Designing a nanobody against a bacterial RNA 2',3'-cyclic phosphodiesterase

The target is a bacterial RNA 2',3'-cyclic phosphodiesterase, an enzyme that opens cyclic phosphates at RNA ends.

Target sequence: MQPKAMNLQPEKAMPRLFIALPMPEEAQVALEPLCVGLPGVHWTPVDDFHLTLRFIGEVDHATFYEIGEFLSSVVAPPFELRLAGLGVFPPRGLPHTLWAGLEEGCHQHLMALRRRIERVLREAGVPPERRNFVPHVTLGRLTSASPEPRFAAWFARRALFRSIAFPVSAFNLYSSQLRPEGALHLLEASYDFVSGVMERA

Starting nanobody: QLQLVESGGGLVQAGGSLRLSCTASGSTDDMGWFRQGPGKEREFVAVIYRNFGSPYYVDSVKGRFTISRDNAKNTLYLQMNSLKSEDTAVYYCAANNDGLNYFFNYWGKGTRVTVSS

The two are predicted to dock like this:
């Protein structure tokens, strides 16, 4: 018996998924002026600013489809956020990523949304996230070695960065591809929040 | 929960000196001093980032103010010399301790400095 003929399309890279809040125009206007004054940084394009809620990583296409369907069961009201402060990753050692943080004390709706998403992902067979959640918006990536003294001065002058409050009305599922010029993010699905809904555990 | 307590503020004549202290309830990574003058927004004064050895100052205080820290005592200092009336403000200590470089998520209640002419 001859084996089933050629099921041998080259296996395409499995989708590398993450869930994020896209930054609306109000946040973009606050963030874009920060993205200057440091040589050796590849700045995030203004339309790509986002707050990652969960990185999932590579999944097979069946799991990708299930995640997309399961996320439609997440129900949350619209809420507001405010960005405040600047930081880097890794948190210790040589910095690689520059980011804007989230204002202290206005995380409640964000954390509730994240808990609902984590529950739904668990039901879809996605392992729980083990790393601590640090809400942030990536501003850029450093392309070279040790930070210069100008790097520390740049942060000191911007240490009080704070946006206006801005609305968040949906979360998105993205896939990403790593490219020499940076990650390419593709919107796979968008999940609108529903006004007038009470938050549930 | 990290707590920061400032002390050392007071009334001083122009040209005088003050030394501010800030004691943290635990170990810290980055620390700094900020101030808010009457009718003004809070502004950066001086910071020490753990990853960079030299302190950074706002231009208006360079050569007059010196920031330092004593890690064994979890204490940050600001030596303020040649004080000007423009230095009148509430001075706030700020810090982080959760590995989030450059982001200050803990703040003291402040200590008032008044510089009379």
């Amino acid at each position: 018996m001859q084996p089933k003929a050629m099921n041998l399309q080259p296996e395409k890279a499995m989708p590398r998924l993450f869930i994020a809040l896209p930054m609306p125009e109000e946040a973009q206007v606050a963030l874009e002026p920060l993205c200057v004054g440091l040589p050796g940084v590849h700045w995030t394009p203004v339309d790509d600013f986002h707050l990652t809620l969960r990185f999932i990583g590579e999944v097979d296409h069946a799991t990708f489809y299930e995640i997309g369907e399961f996320l439609s069961s997440v129900v949350a009201p619209p809420f507001e956020l405010r960005l405040a402060g600047l930081g880097v990753f890794p948190p210790r050692g040589l910095p690689h990523t520059l980011w804007a943080g989230l204002e202290e004390g206005c995380h409640q709706h964000l954390m509730a949304l994240r808990r609902r998403i984590e529950r739904v992902l668990r039901e879809a067979g996605v392992p729980p996230e083990r790393r601590n959640f640090v809400p942030h918006v990536t501003l850029g990536r450093l392309t070279s070695a040790s930070p210069e003294p100008r790097f520390a001065a740049w942060f000191a002058r911007r240490a009080l960065f704070r946006s206006i409050a801005f609305p968040v009305s949906a979360f998105n599922l993205y896939s990403s591809q790593l490219r020499p010029e940076g990650a390419l993010h593709l919107l796979e699905a968008s999940y609108d929040f529903v006004s007038g809904v009470m938050e549930r555990a | 929960q990290l707590q920061l307590v400032e002390s050392g503020g007071g009334l001083v004549q122009a040209g005088g000196s003050l030394r501010l202290s800030c004691t943290a309830s635990g170990s810290t990574d980055d620390m700094g001093w900020f101030r808010q003058g009457p009718g003004k927004e809070r502004e950066f004064v001086a910071v020490i980032y753990r990853n960079f050895g030299s302190p950074y100052y706002v231009d208006s205080v360079k050569g007059r103010f010196t920031i330092s820290r004593d890690n064994a005592k979890n204490t940050l200092y600001l030596q303020m010399n040649s004080l000007k009336s423009e230095d009148t403000a509430v001075y706030y200590c700020a810090a982080n301790n959760d590995g989030l470089n450059y982001f200050f998520n803990y703040w003291g209640k402040g200590t008032r400095v008044t510089v009379s002419s």

The site combines an alanine-rich target helix, from E148 to R157, with the following loop through A159 and L160 and neighbouring strands carrying A84 to V88 and W99. It is largely nonpolar, with a loop bearing target P91 and R92 alongside. Both chains are numbered sequentially, without an antibody numbering scheme, and all mutations are in the nanobody. The structures and outcomes are all computed, so experiments might show something different.

1. G99Y + N105D is predicted to be very harmful to the starting design. Nanobody G99 only grazes target P91 and R92, as N105 does target E104, and the variant cannot be placed reliably on the target. Added bulk, lost glycine flexibility or the new negative charge could each be responsible.

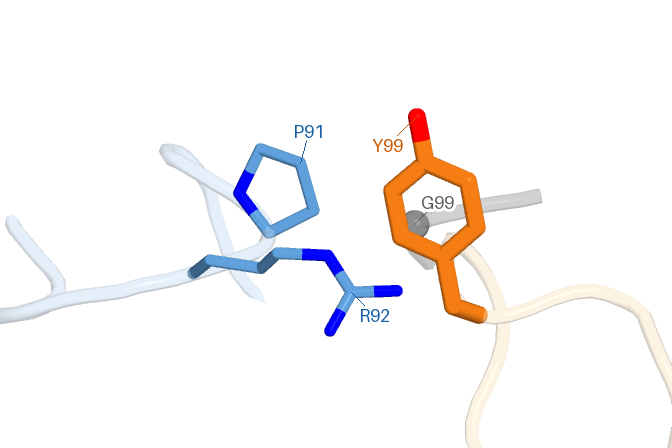
G99Y near target P91 and R92, with the old residue in gray, the new one in orange and target residues in blue. Throughout, dashed lines are the polar contacts of just the one model drawn; some don't hold up in repeat predictions, and the text doesn't count them.

2. D29L + F103N is predicted to be harmless but no improvement, so the starting design stays. Leucine 29 gives up a salt bridge to target R92. At 103, phenylalanine lies against target A84, G85 and W99, whereas asparagine keeps G85 and hydrogen-bonds to the L86 backbone. That bond, with new packing of nanobody F44 against target R157, may offset the losses.

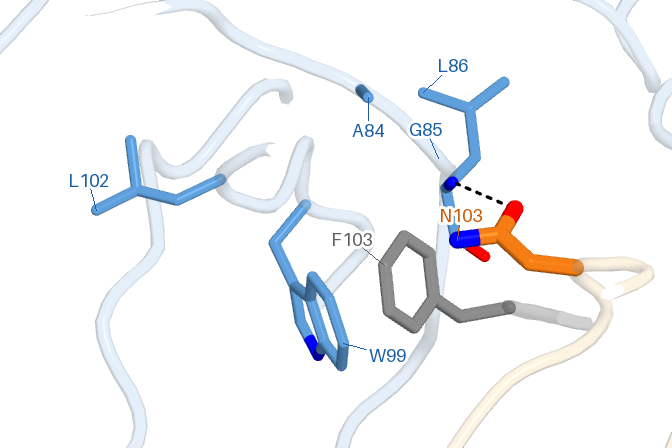
F103N beside target A84, G85, L86 and W99.

3. G53S + G99Y is predicted to be helpful and becomes the best design so far. Where glycine 53 has no lasting contact, serine hydrogen-bonds to target E148 through both backbone and side chain. Tyrosine 99 rests against target P91, a common pairing of aromatic ring and proline, and nanobody N51 gains a bond to that proline's backbone. Either mutation could carry the gain, but the result points to N105D as the likelier problem in variant 1.

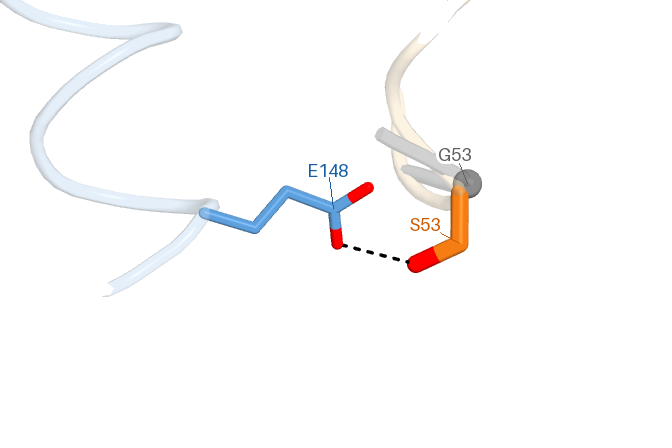
G53S beside target E148.

4. With S53F + L100I, the predicted effect is very harmful. Phenylalanine 53 has no hydroxyl and merely brushes target E148, so the hydrogen bonds there disappear. Isoleucine 100 keeps leucine's contacts with target P91 and V134 but loses target W99. Either loss could matter, and new packing of nanobody Y99 against target R92 evidently does not compensate.

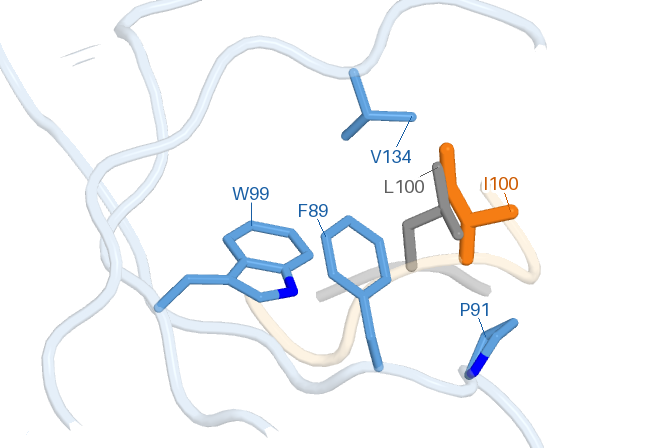
L100I among target F89, P91, W99 and V134.

5. Y49V + S53D is predicted to be harmful. Tyrosine 49 spans target A152, F155 and A156 and bonds to the A156 backbone, while the short valine reaches only A152. Aspartate 53 lets go of target E148, plausibly through charge repulsion. The nanobody shifts, giving its Y102 new contacts around the strands but costing F34, N51 and Y56 some of theirs.

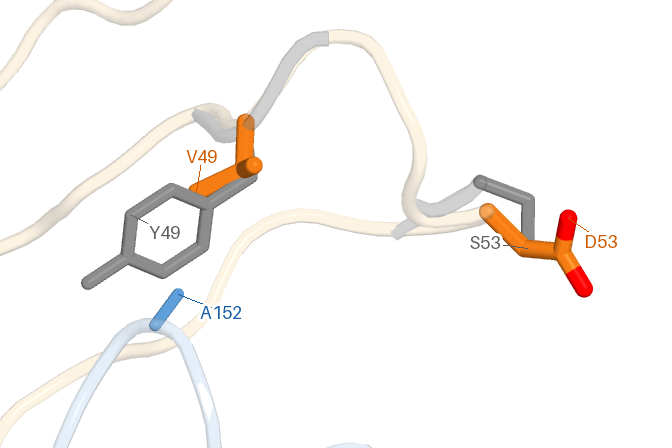
Y49V + S53D near target A152, with the old nanobody laid onto the new pose.

6. The prediction for Y56E + Y102D is very harmful, with no dependable binding pose. Tyrosine 56 had covered target A153 and A156 and bonded to R157, while tyrosine 102 lay against target V88 and F155 and paired its backbone with L86. Carboxylates probably suit these nonpolar surfaces poorly, though the two effects cannot be separated.

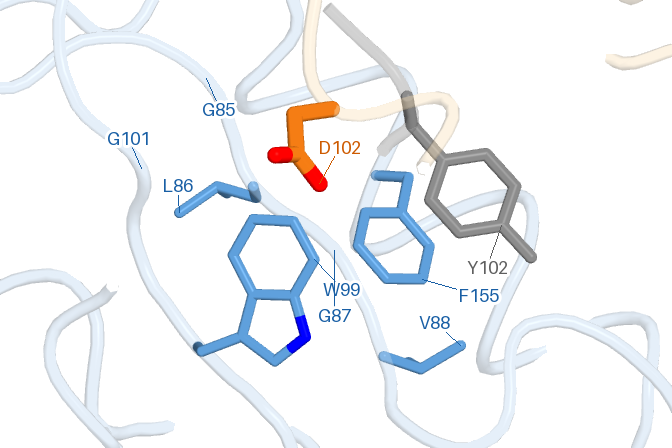
Y102D laid onto the earlier pose, near target L86, V88, W99 and F155.

7. Y49W + Y56I is predicted to be helpful, and both mutations join the best design so far. Tryptophan 49 keeps the packing against target A152, F155 and A156, while its hydrogen bond moves from the backbone of A156 to that of A152. Isoleucine 56 gives up target A156 and the bond to R157, settling against P149, A152 and A153. Together, the broad indole and compact aliphatic group may fit the helix's small side chains more closely.

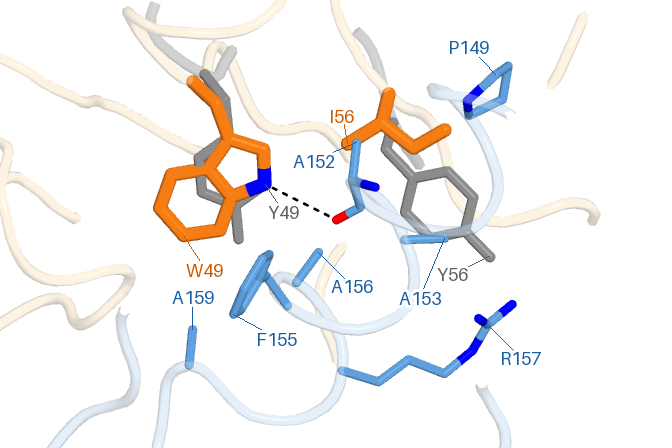
Y49W + Y56I along target P149, A152, A153, F155, A156 and R157.

8. Restoring two starting residues with I56Y + Y99G is predicted to be harmful. Tyrosine 56 recovers target A156 and the R157 bond but leaves P149 and A152, and glycine 99 hardly reaches target P91. Nanobody R42 also loses target L160, while Y102 picks up target G87. At least one of nanobody I56 and Y99 therefore seems to contribute.

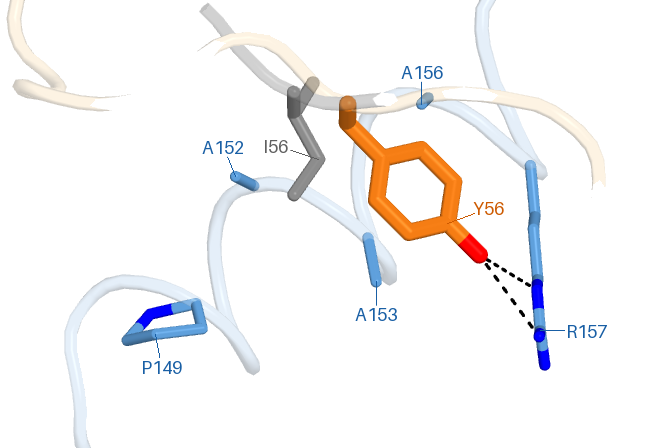
I56Y beside target P149, A152, A153, A156 and R157.

9. N51D + L100G comes out as harmless in the prediction, but brings no gain and is not kept. Aspartate 51 loses the bond to the target P91 backbone. Glycine 100 sheds leucine's packing against target P91 and W99, yet forms a main-chain hydrogen bond with target V88. This may balance the losses, along with new contacts from nanobody I56 to target A156 and nanobody Y99 to target R92.

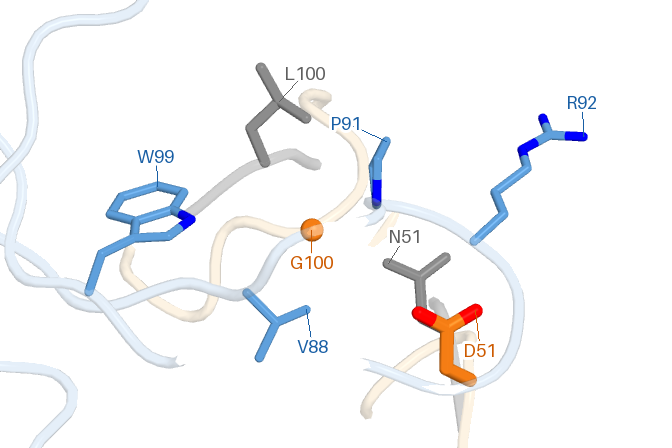
N51D + L100G near target V88, P91, R92 and W99.

10. I56R + Y102F is predicted to be very harmful, and no convincing complex forms. Arginine puts a long, charged chain where isoleucine met target P149, A152 and A153. Phenylalanine removes only the hydroxyl of nanobody Y102, which contacts target L86 through its backbone and packs against F155. Arginine is the more drastic change, but this pair does not clear the phenylalanine.

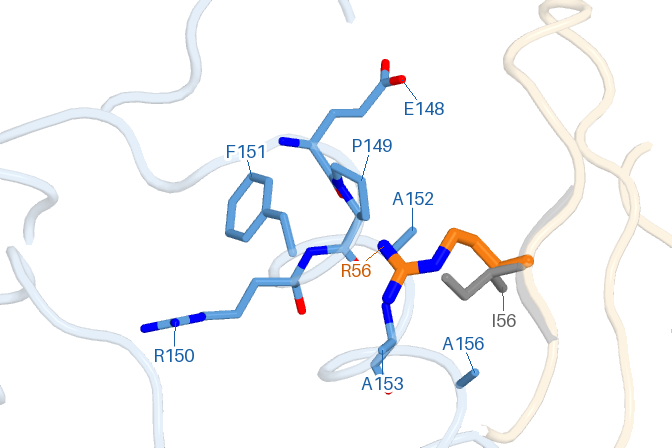
I56R laid onto the earlier pose, near target P149, R150, A152 and A153.

11. For S53T + Y102V, the modelled effect is very harmful. Threonine 53 retains a hydroxyl but not the bonds to target E148, perhaps because its methyl group changes the geometry. Valine 102 touches target G85 and W99, in place of tyrosine's packing against F155 and main-chain bond with L86. Contacts on both helix and strand are thus lost at once.

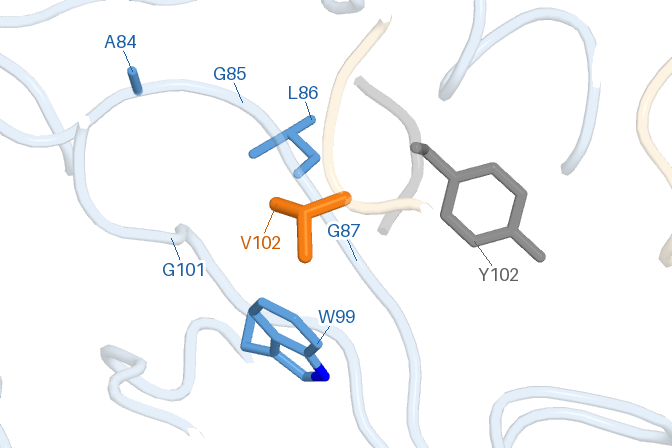
Y102V near target G85, L86 and W99, with the old nanobody laid onto the new pose.

12. I56L + F103Y is predicted to be very harmful, leaving the nanobody without a reliable pose. Leucine changes the branching of the side chain facing target P149, A152 and A153, and tyrosine adds a hydroxyl to a ring lying against target A84, G85 and L160. A tight fit at either spot is possible, but the contacts do not explain so large an effect.

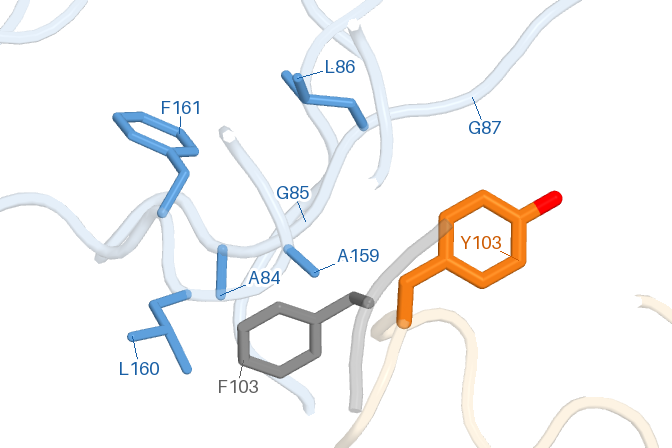
F103Y laid onto the earlier pose, near target A84, G85 and L160.

13. D29Y + F103L is predicted to be helpful and gives the new best design so far. Aspartate 29 by now has no stable partner, whereas tyrosine hydrogen-bonds to target R92. Leucine 103 keeps target A84, G85 and L160 and adds R162. Nanobody N101 now meets target G85 and bonds to the A84 and L86 backbones, and nanobody R50 no longer sits near the like charge of target R92. The smaller leucine may let its loop seat more closely, although neither mutation is tested alone.

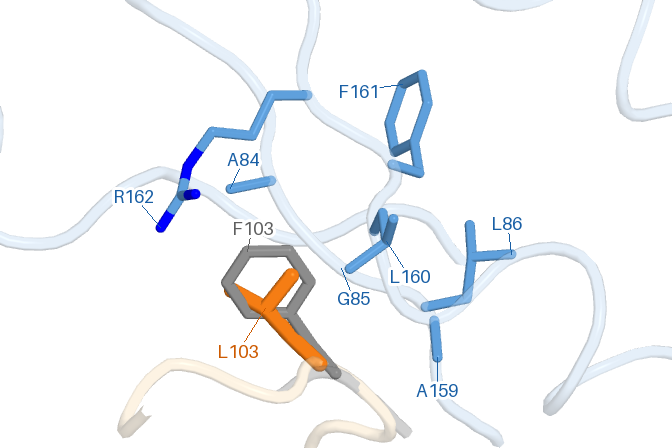
F103L among target A84, G85, L86, L160 and R162.

14. Y29I + I56Y is predicted to be very harmful. Isoleucine 29 cannot make the side-chain bond to target R92, and nanobody Y99 comes away from target P91. Tyrosine 56 keeps target A152 and A153 and adds A156 and a bond to R157, so extra contacts at one position need not make a better design.

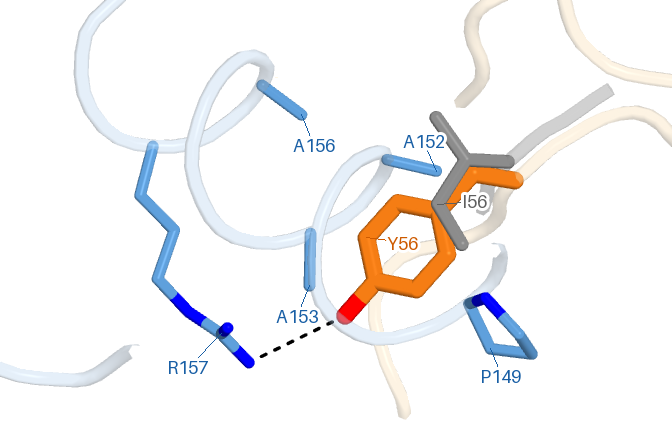
I56Y against target A152, A153, A156 and R157.

15. The pair Y29V + N51S is predicted to be harmless, and the best design so far stands. Valine 29 loses the bond to target R92, serine 51 loses the bond to the target P91 backbone, and nanobody Y99 again leaves that proline. These contacts seem dispensable here, which makes I56Y the likelier cause of the drop in variant 14.

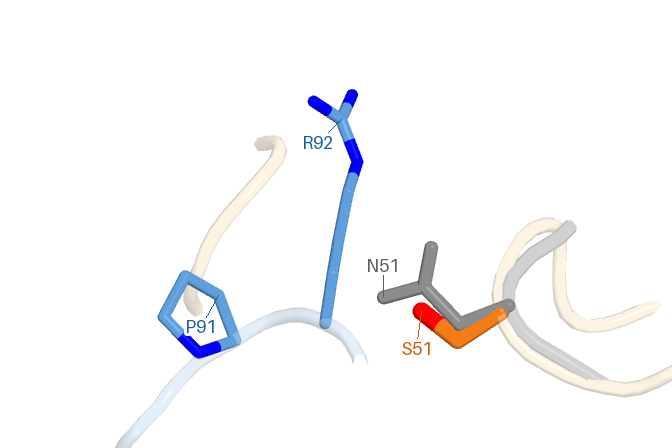
N51S near target P91 and R92.

16. W49Y + F104L is predicted to be harmful. Tyrosine 49 still covers target A152, F155 and A156, but loses A159 and bonds to the F155 and A156 backbones instead of A152. Leucine 104 touches target A159 without phenylalanine's main-chain bond to it, and nanobody Y102 loses its packing against target L86 and G87. The larger aromatics may help seat the nanobody across helix and strand.

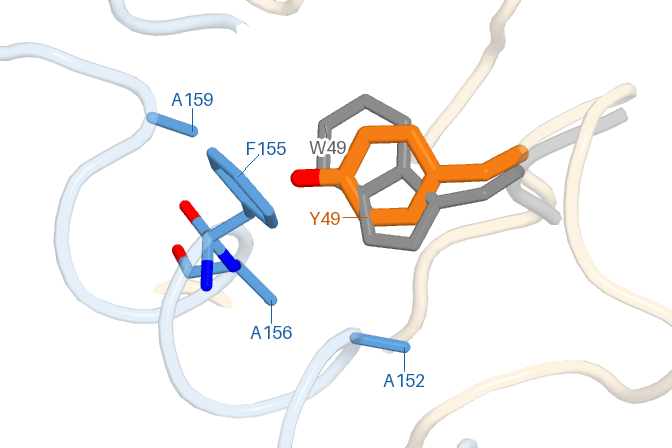
W49Y beside target A152, F155, A156 and A159.

The best design overall is variant 13, which carries D29Y + Y49W + G53S + Y56I + G99Y + F103L. It is predicted to be far better than the start, with a confidently modelled interface.

Final sequence: QLQLVESGGGLVQAGGSLRLSCTASGSTYDMGWFRQGPGKEREFVAVIWRNFSSPIYVDSVKGRFTISRDNAKNTLYLQMNSLKSEDTAVYYCAANNDYLNYLFNYWGKGTRVTVSS

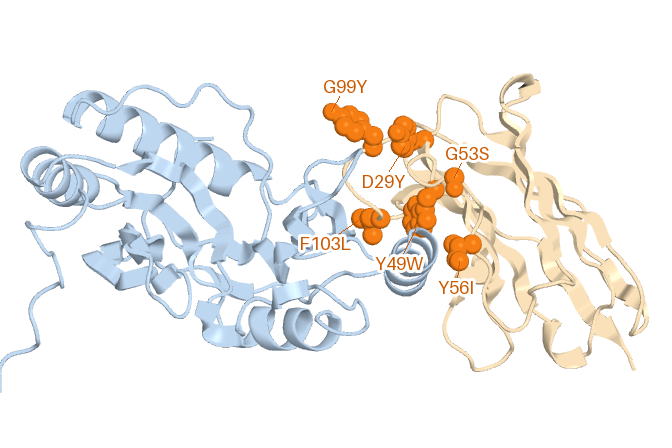
The whole final complex, with the target in pale blue, the nanobody in pale orange and side chains that differ from the start as orange spheres.

On the target helix, the predictions favor nonpolar cover with a few well-placed hydrogen bonds. That means tryptophan at nanobody position 49, isoleucine at 56 and a small serine at 53 to engage target E148, with nanobody F44 and F52 packing alongside. Against the target strand and the loop around L160, they favor tyrosine at nanobody 102, leucine at 103 and phenylalanine at 104. Here nanobody N101, Y102 and F104 bond to target backbone, while F34 and W107 cover target L160.

Near target P91 and R92 the demands look looser. Tyrosines at nanobody 29 and 99 belong to improved designs, but changes at 29, 51 and 100 can be tolerated. The predictions argue against charges at nanobody 53, 56 and 102, aspartate at 105, larger residues at 53, smaller ones at 49 and 102, and a return to tyrosine at 56. Even conservative changes, such as I56L + F103Y, can be costly. Because the mutations come in pairs, each preference for a single position remains an inference.